# Shaping a minibinder for a DUF951 protein from Aureimonas

The surface this binder covers is made of a loop near the start of the target chain, a short helix, parts of several strands, and a proline-rich turn leading into another helix. The target is a DUF951 domain-containing protein from Aureimonas, and the binder is a helical miniprotein of 88 residues.

Target sequence: MPRRDNIGLTLKQTHDLGMLIRVRCNMCRRTRHYHSADMLMLLGNIEVDSMMGRLKCEGCGLKDATEVYAVDPPASERQSIRVRTLTAIKIIRRPVWRED

Starting binder: MDREDFLYALERLQKYLAVFFSDENDLELFEKMLRHFKRNMEEHGEYSPEMDELLRELKELKDKKKNGEITIEELREESEALIEEKKQ

Folding the sequences together gives this model.
């Protein structure tokens, strides 16, 4: 589990500050950057630390191998960062049944 | 830390303060934002003694507000002045 301290920042706070959300998979060692606004839309206004376990790694499929950080990279680094942008949310209907 | 990076860091810090003062946030958030700002800069190797001193001075202003020695408006004004001084 990551030891980085997101200090209780919420996704709205990170958005207001212009931060990025960095997600790293410990198994795949892959790092992705996202806009806070997109994560706010997906997950609601939760604390950044609460995002752990809610994001599935696209490489290994695991949810519990991800580390999540709110980051405010310097200007030089921001120019080279490719941020993933949310283009759509697909809704899957999963029925639940019972016998009466 | 070169001058361009230092000025960019000061502009980011001004944004942190603007967000704090535009919302009815408590002083705990003020200190949390400063601590996160410092940690983020250290991770990128862009931290400097001048920035550390500025962050310390901002925390001292926050403590004065917590102790009732200054008002929230004085905290805002003095914090903004400290940052502008460093931009000289």

Every structure and binding effect described here is predicted by computation, not measured. Each round makes swaps in the binder and compares the result with the baseline, the best design so far.

## 1. What do His36Asn and His44Tyr do in helix 2?

Together they are predicted to stabilize the complex greatly, and they enter the baseline. Asn36 keeps the histidine's contacts with target Ile7 and Leu9 but gives up Asn6, Met19 and a hydrogen bond to the Ala70 backbone. Tyr44 still lies against target Pro73 and Pro74, trades a hydrogen bond to Glu77 for packing, and adds Val71. A larger ring plausibly suits these prolines, though neither swap is tested alone.

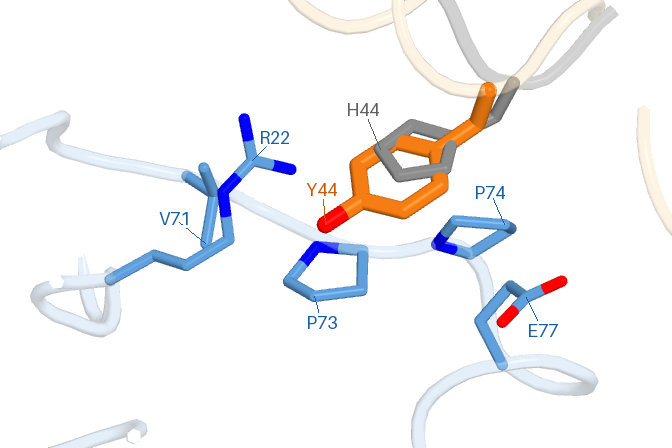
His44Tyr near target Val71, Pro73, Pro74 and Glu77, with the old side chain gray, the new one orange and target residues blue. Each close-up shows one of several predicted models, with close polar atoms joined by dashes; only those that persist from model to model count as bonds in the text.

## 2. How do Arg39Gln and Asn40Phe fare in the same helix?

The pair is predicted to be very damaging. In the baseline, Arg39 and Asn40 hydrogen-bond to the target backbone at Ala70 and Asp72. The variant binds in another pose, with Gln39 at target Asn45 and Phe40 against Lys12, His15 and Leu40. Phenylalanine's ring cannot replace asparagine's hydrogen bond, which may help dislodge the helix.

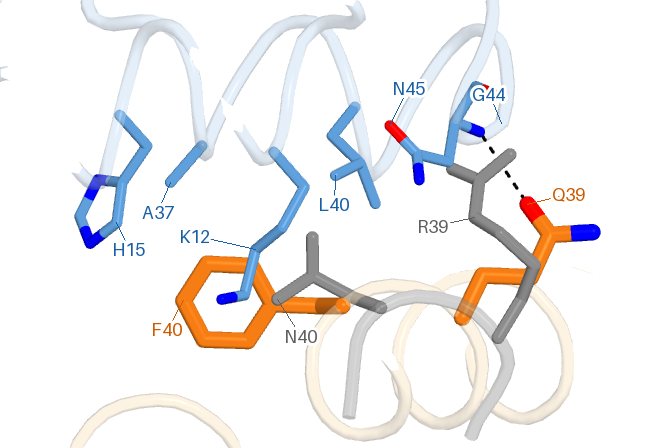
Asn40Phe and Arg39Gln near target Lys12, His15, Leu40 and Asn45, with the earlier binder overlaid.

## 3. What comes of Glu46Asn in the loop after helix 2?

This swap is predicted to be beneficial and is kept. Glu46 rests against target Pro74, which the shorter Asn46 only grazes. Nearby, binder Asn40 gains target Val71 and Tyr44 gains Asp72. Removing a charge from beside a nonpolar ring may let this end of the helix settle.

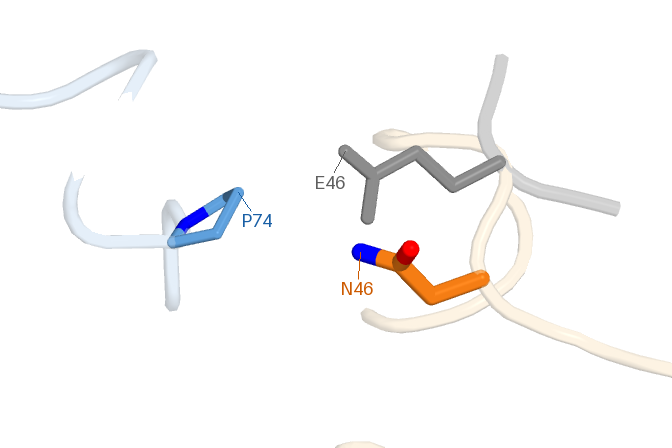
Glu46Asn beside target Pro74.

## 4. What happens with Val19Ala in helix 1?

The variant is inferior by the score. Valine sits against target Asp16 and Leu17, while alanine hardly reaches either. The lost nonpolar bulk beside the leucine is the likely cost.

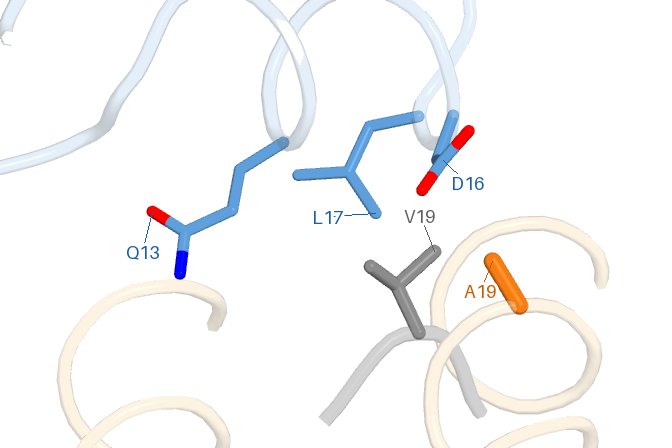
Val19Ala beside target Gln13, Asp16 and Leu17.

## 5. How do Val19Lys, Lys32Tyr and Asn36Trp act across helices 1 and 2?

They are predicted to destabilize the complex severely. Lys19 trades target Asp16 for Gln13, Tyr32 keeps Ile7 but loses Gly8, and Trp36 leaves Leu9 for Ile7, Met19 and the Ala70 backbone. The pose shifts, and binder Met33 loses target Leu9 and Leu17. The added bulk may not fit, but no one swap can be blamed.

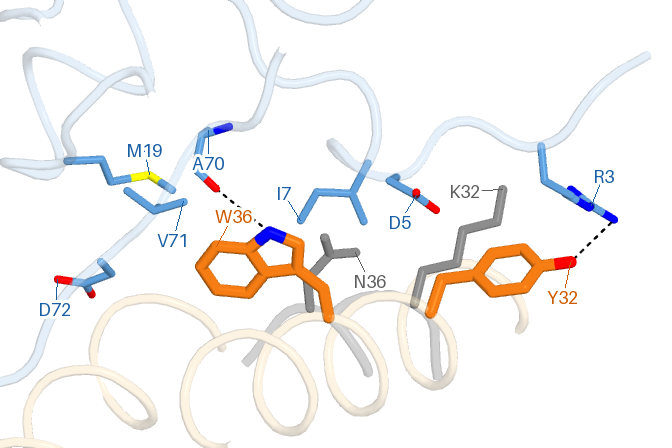
Asn36Trp and Lys32Tyr near target Ile7, Met19 and Ala70, with the earlier binder overlaid.

## 6. What does Arg12Gln do in helix 1?

It is predicted to be very harmful. Arg12 forms a salt bridge with target Asp72 and a hydrogen bond to the Leu17 backbone. Glutamine, shorter and uncharged, only hydrogen-bonds to Asp72, so it probably fails to tie these two parts of the surface together.

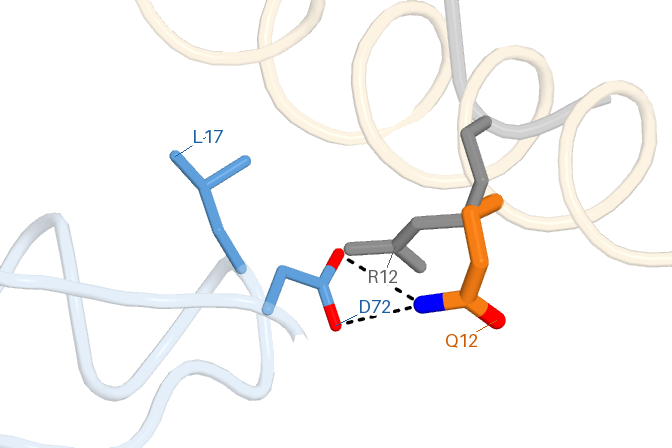
Arg12Gln with target Leu17 and Asp72.

## 7. What follows from Asp23Met in helix 1 with Met33Ile and Glu43Asp in helix 2?

The combination is predicted to be advantageous and becomes the baseline. Met23 brushes target Asp16, where the aspartate had no lasting contact. Ile33 keeps target Leu17 but lets go of Leu9. Asp43 retains the salt bridge to target Arg22 and adds Arg4, while binder Asp5 gains hydrogen bonds to target Ser76. Better charge matching may contribute, though the credit cannot be divided.

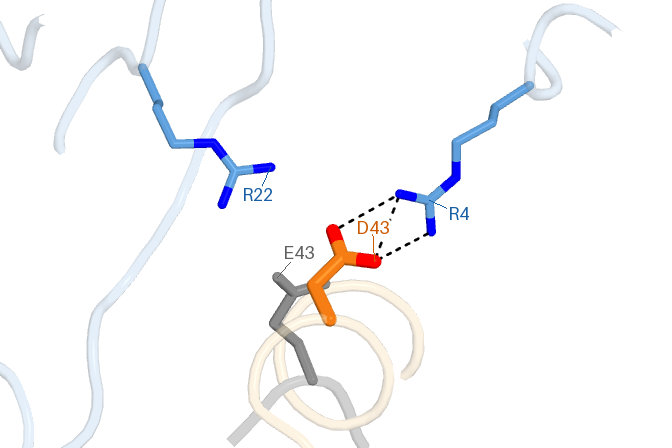
Glu43Asp with target Arg4 and Arg22.

## 8. How does Arg12Gln fare with Glu28Asp in helix 2?

The model finds the pair deleterious. Gln12 stays on target Asp72 but loses the salt bridge and the arginine's backbone bonds to Leu17 and now Gly18. Binder Lys15 pairs with Asp72 instead, apparently without making up the loss. Position 28 stays clear of the target.

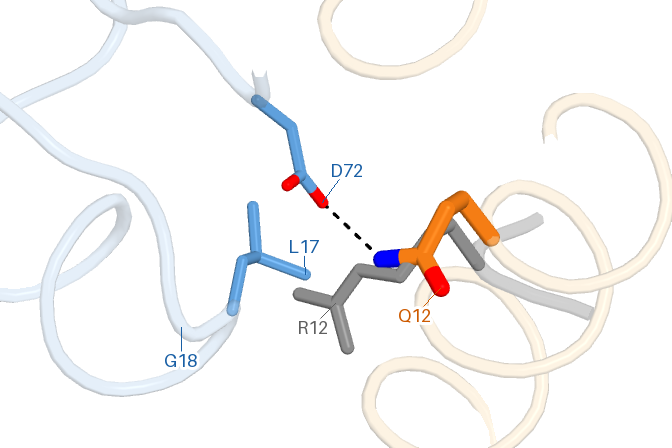
Arg12Gln with target Leu17, Gly18 and Asp72.

## 9. What about Lys15Arg, Glu53Ala and Ile72Leu, in helices 1, 3 and 4?

These swaps are predicted to be neutral, and the baseline stands. None of the positions holds a steady contact with the target before or after, which probably explains the result.

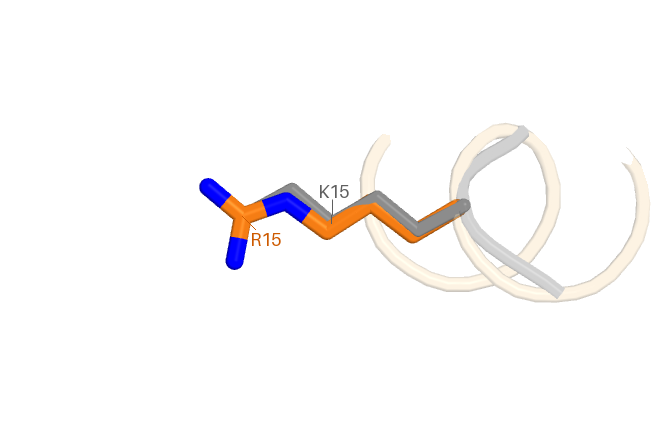
Lys15Arg, with no target residue near enough to draw.

## 10. How do Arg12Gln, Lys15Arg and Met23Glu combine in helix 1?

The set is predicted to be tolerated, without displacing the baseline. Gln12 gives up target Leu17 and Gly18 but hydrogen-bonds to Asp72 and to the backbone of Asp72 and Pro73. Arg15 takes over the salt bridge to Asp72, so the new bonds may compensate for losing Arg12. Glu23 brings a like charge near target Asp16.

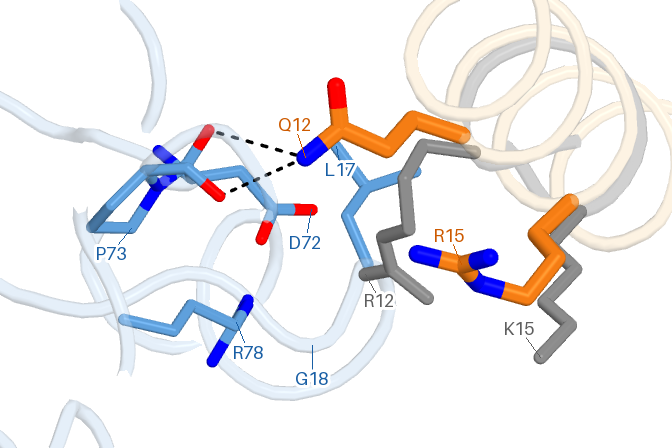
Arg12Gln and Lys15Arg near target Leu17, Gly18, Asp72 and Pro73.

## 11. What results from Arg12Gln with Asp43Glu in helix 2?

The two are predicted to destabilize the complex. Gln12 again touches target Asp72 without the salt bridge or the bonds to Leu17 and Gly18. Glu43 keeps target Arg22 and meets Tyr69 but releases Arg4. Either loss could matter.

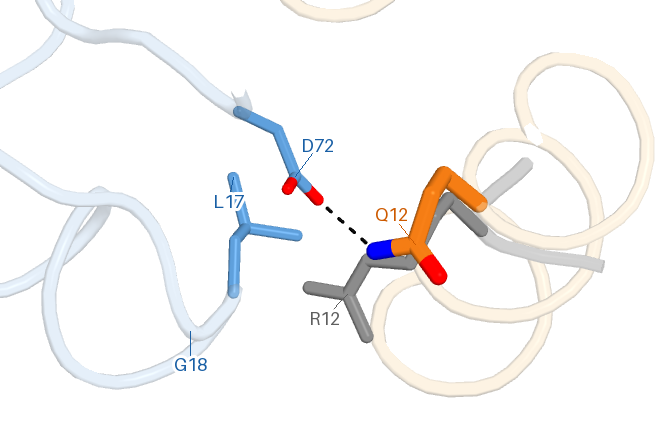
Arg12Gln with target Leu17, Gly18 and Asp72.

## 12. What does Lys15Arg do alone?

It is predicted to be harmless but brings no gain. Neither side chain engages the target steadily, perhaps because binder Arg12 already occupies target Asp72.

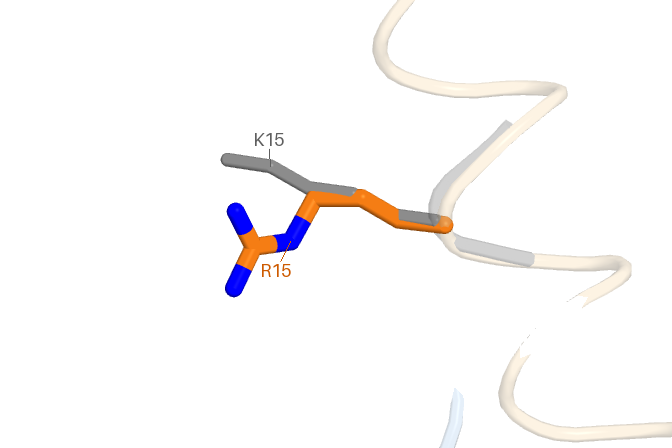
Lys15Arg, with no target residue in drawing range.

## 13. And Lys15Arg together with Glu53Ala?

By the score, this variant is level with the baseline, which stays. Both positions remain out of contact, so removing the charge in helix 3 seems to matter little.

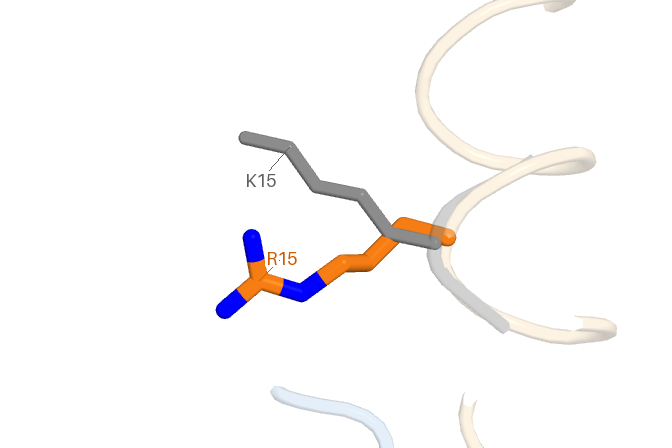
Lys15Arg, shown without target residues because none is close.

## 14. How does Asp43Glu behave by itself?

The swap is predicted to be neutral and is not kept. The longer acid holds target Arg22 and exchanges the Arg4 salt bridge for contact with Tyr69. Either acid seems to serve, which points to Arg12Gln as the cost in round 11.

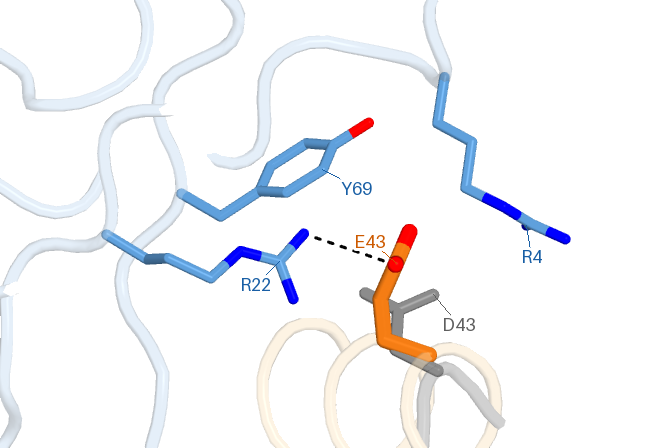
Asp43Glu with target Arg4, Arg22 and Tyr69.

## 15. What do Met23Glu in helix 1 and Ser79Tyr in helix 4 bring?

This variant is predicted to be harmful. Glu23 replaces a light touch on target Asp16 with a like charge, while position 79 makes no contact either way. Repulsion is plausible but uncertain, since Glu23 is also in the tolerated set of round 10.

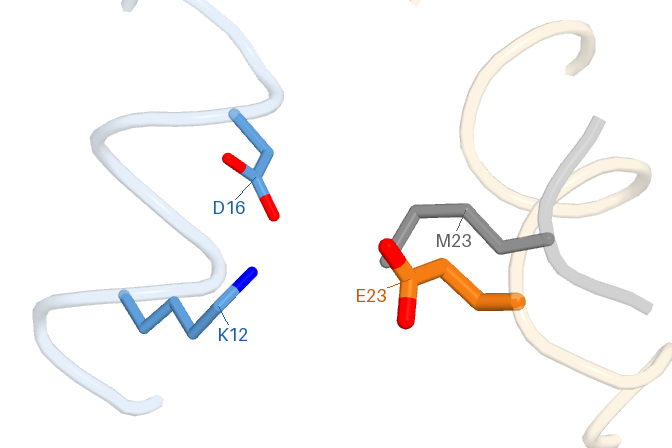
Met23Glu near target Lys12 and Asp16.

## 16. How does Arg12Gln fare with Lys32Arg and Asn40Met in helix 2?

The trio is predicted to be severely damaging. In the baseline, Lys32 lies along target Ile7, Gly8 and Leu9, bonding to the Gly8 backbone, and Asn40 bonds to the Asp72 backbone. The variant cannot be placed reliably, so its contacts are unknown. Disturbing these anchors along with Arg12 may be too much.

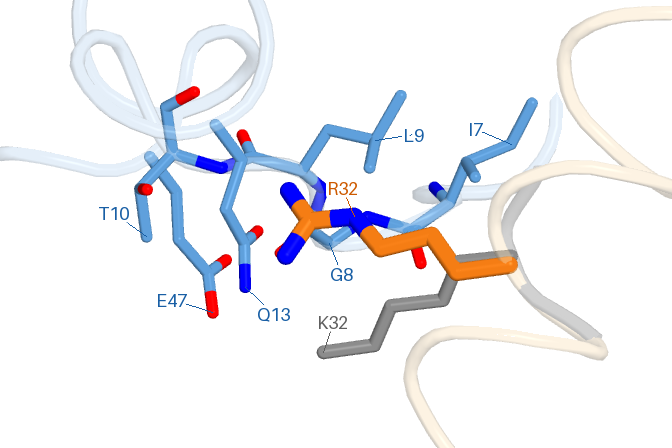
Lys32Arg near target Ile7, Gly8 and Leu9, overlaid on the earlier design's pose.

## 17. What does Arg12Gln alone do to the present baseline?

It comes out inferior by the score. Gln12 merely rests against target Asp72, without arginine's salt bridge or backbone bonds. Binder Lys15 steps in to pair with Asp72, but as in round 8 this seems insufficient.

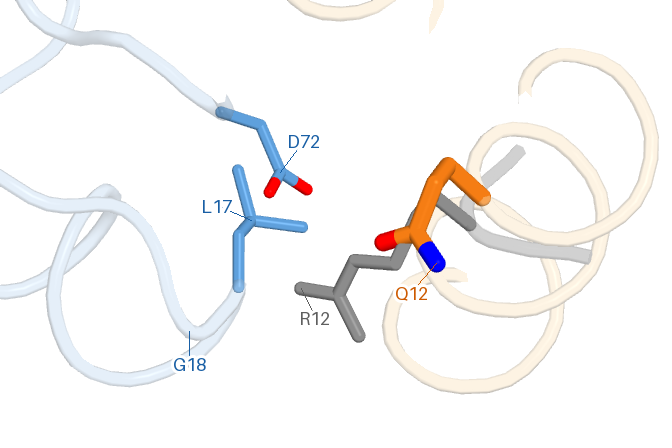
Arg12Gln with target Leu17, Gly18 and Asp72.

## 18. What is the effect of Leu75Phe in helix 4?

It is predicted to be tolerated, leaving the baseline in place. Neither leucine nor the larger ring makes steady contact with the target, consistent with the unchanged result.

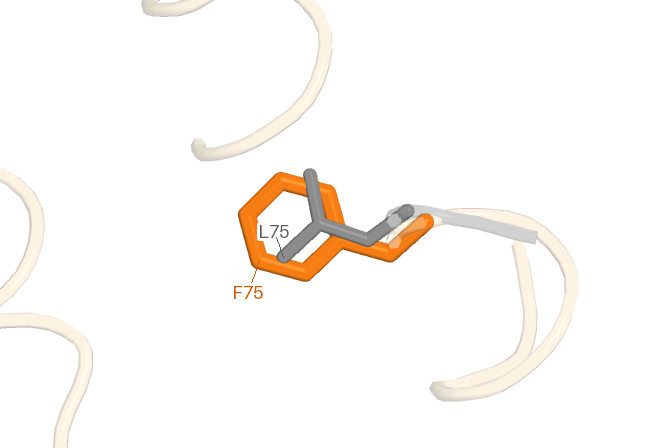
Leu75Phe, with no target residue close enough to show.

## Which design leads, and what does this target want?

The best design is that of round 7, carrying Asp23Met, Met33Ile, His36Asn, Glu43Asp, His44Tyr and Glu46Asn. It is far superior to the start by the score, and its interface is modelled with confidence.

Final binder: MDREDFLYALERLQKYLAVFFSMENDLELFEKILRNFKRNMEDYGNYSPEMDELLRELKELKDKKKNGEITIEELREESEALIEEKKQ

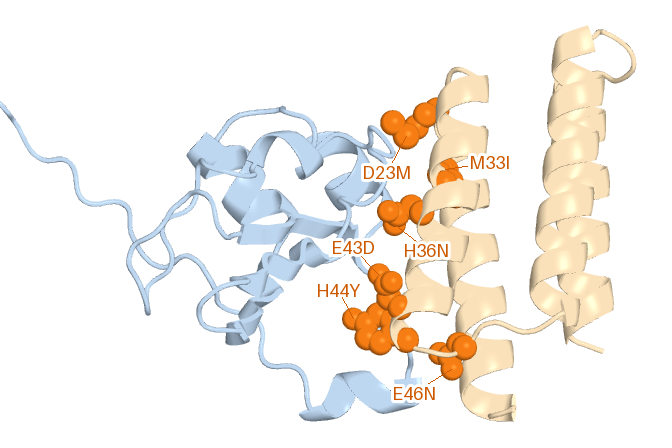
The final complex, with the target pale blue, the binder pale orange and side chains that differ from the start as orange spheres.

Helices 1 and 2 carry the interface. In helix 1, the predictions favor Arg12, whose length and charge link target Asp72 to the Leu17 and Gly18 backbone, and valine's nonpolar bulk at 19 against Leu17. Binder Tyr8 and Tyr16, never swapped, lie against target Pro74 and Leu17 respectively.

In helix 2, they favor either acid at 43 facing target Arg22, with an uncharged Asn46 in the following loop. On evidence from combined swaps only, they also favor Lys32 along the target's early loop, compact hydrogen-bonding asparagines at 36 and 40, and an aromatic Tyr44 over the prolines.

The predictions argue against shrinking Val19, removing Arg12 without compensation, and combinations that put bulky residues at 36 or 40. More tentatively, they disfavor an acid at 23 beside target Asp16. Swaps away from the interface offer no predicted gain.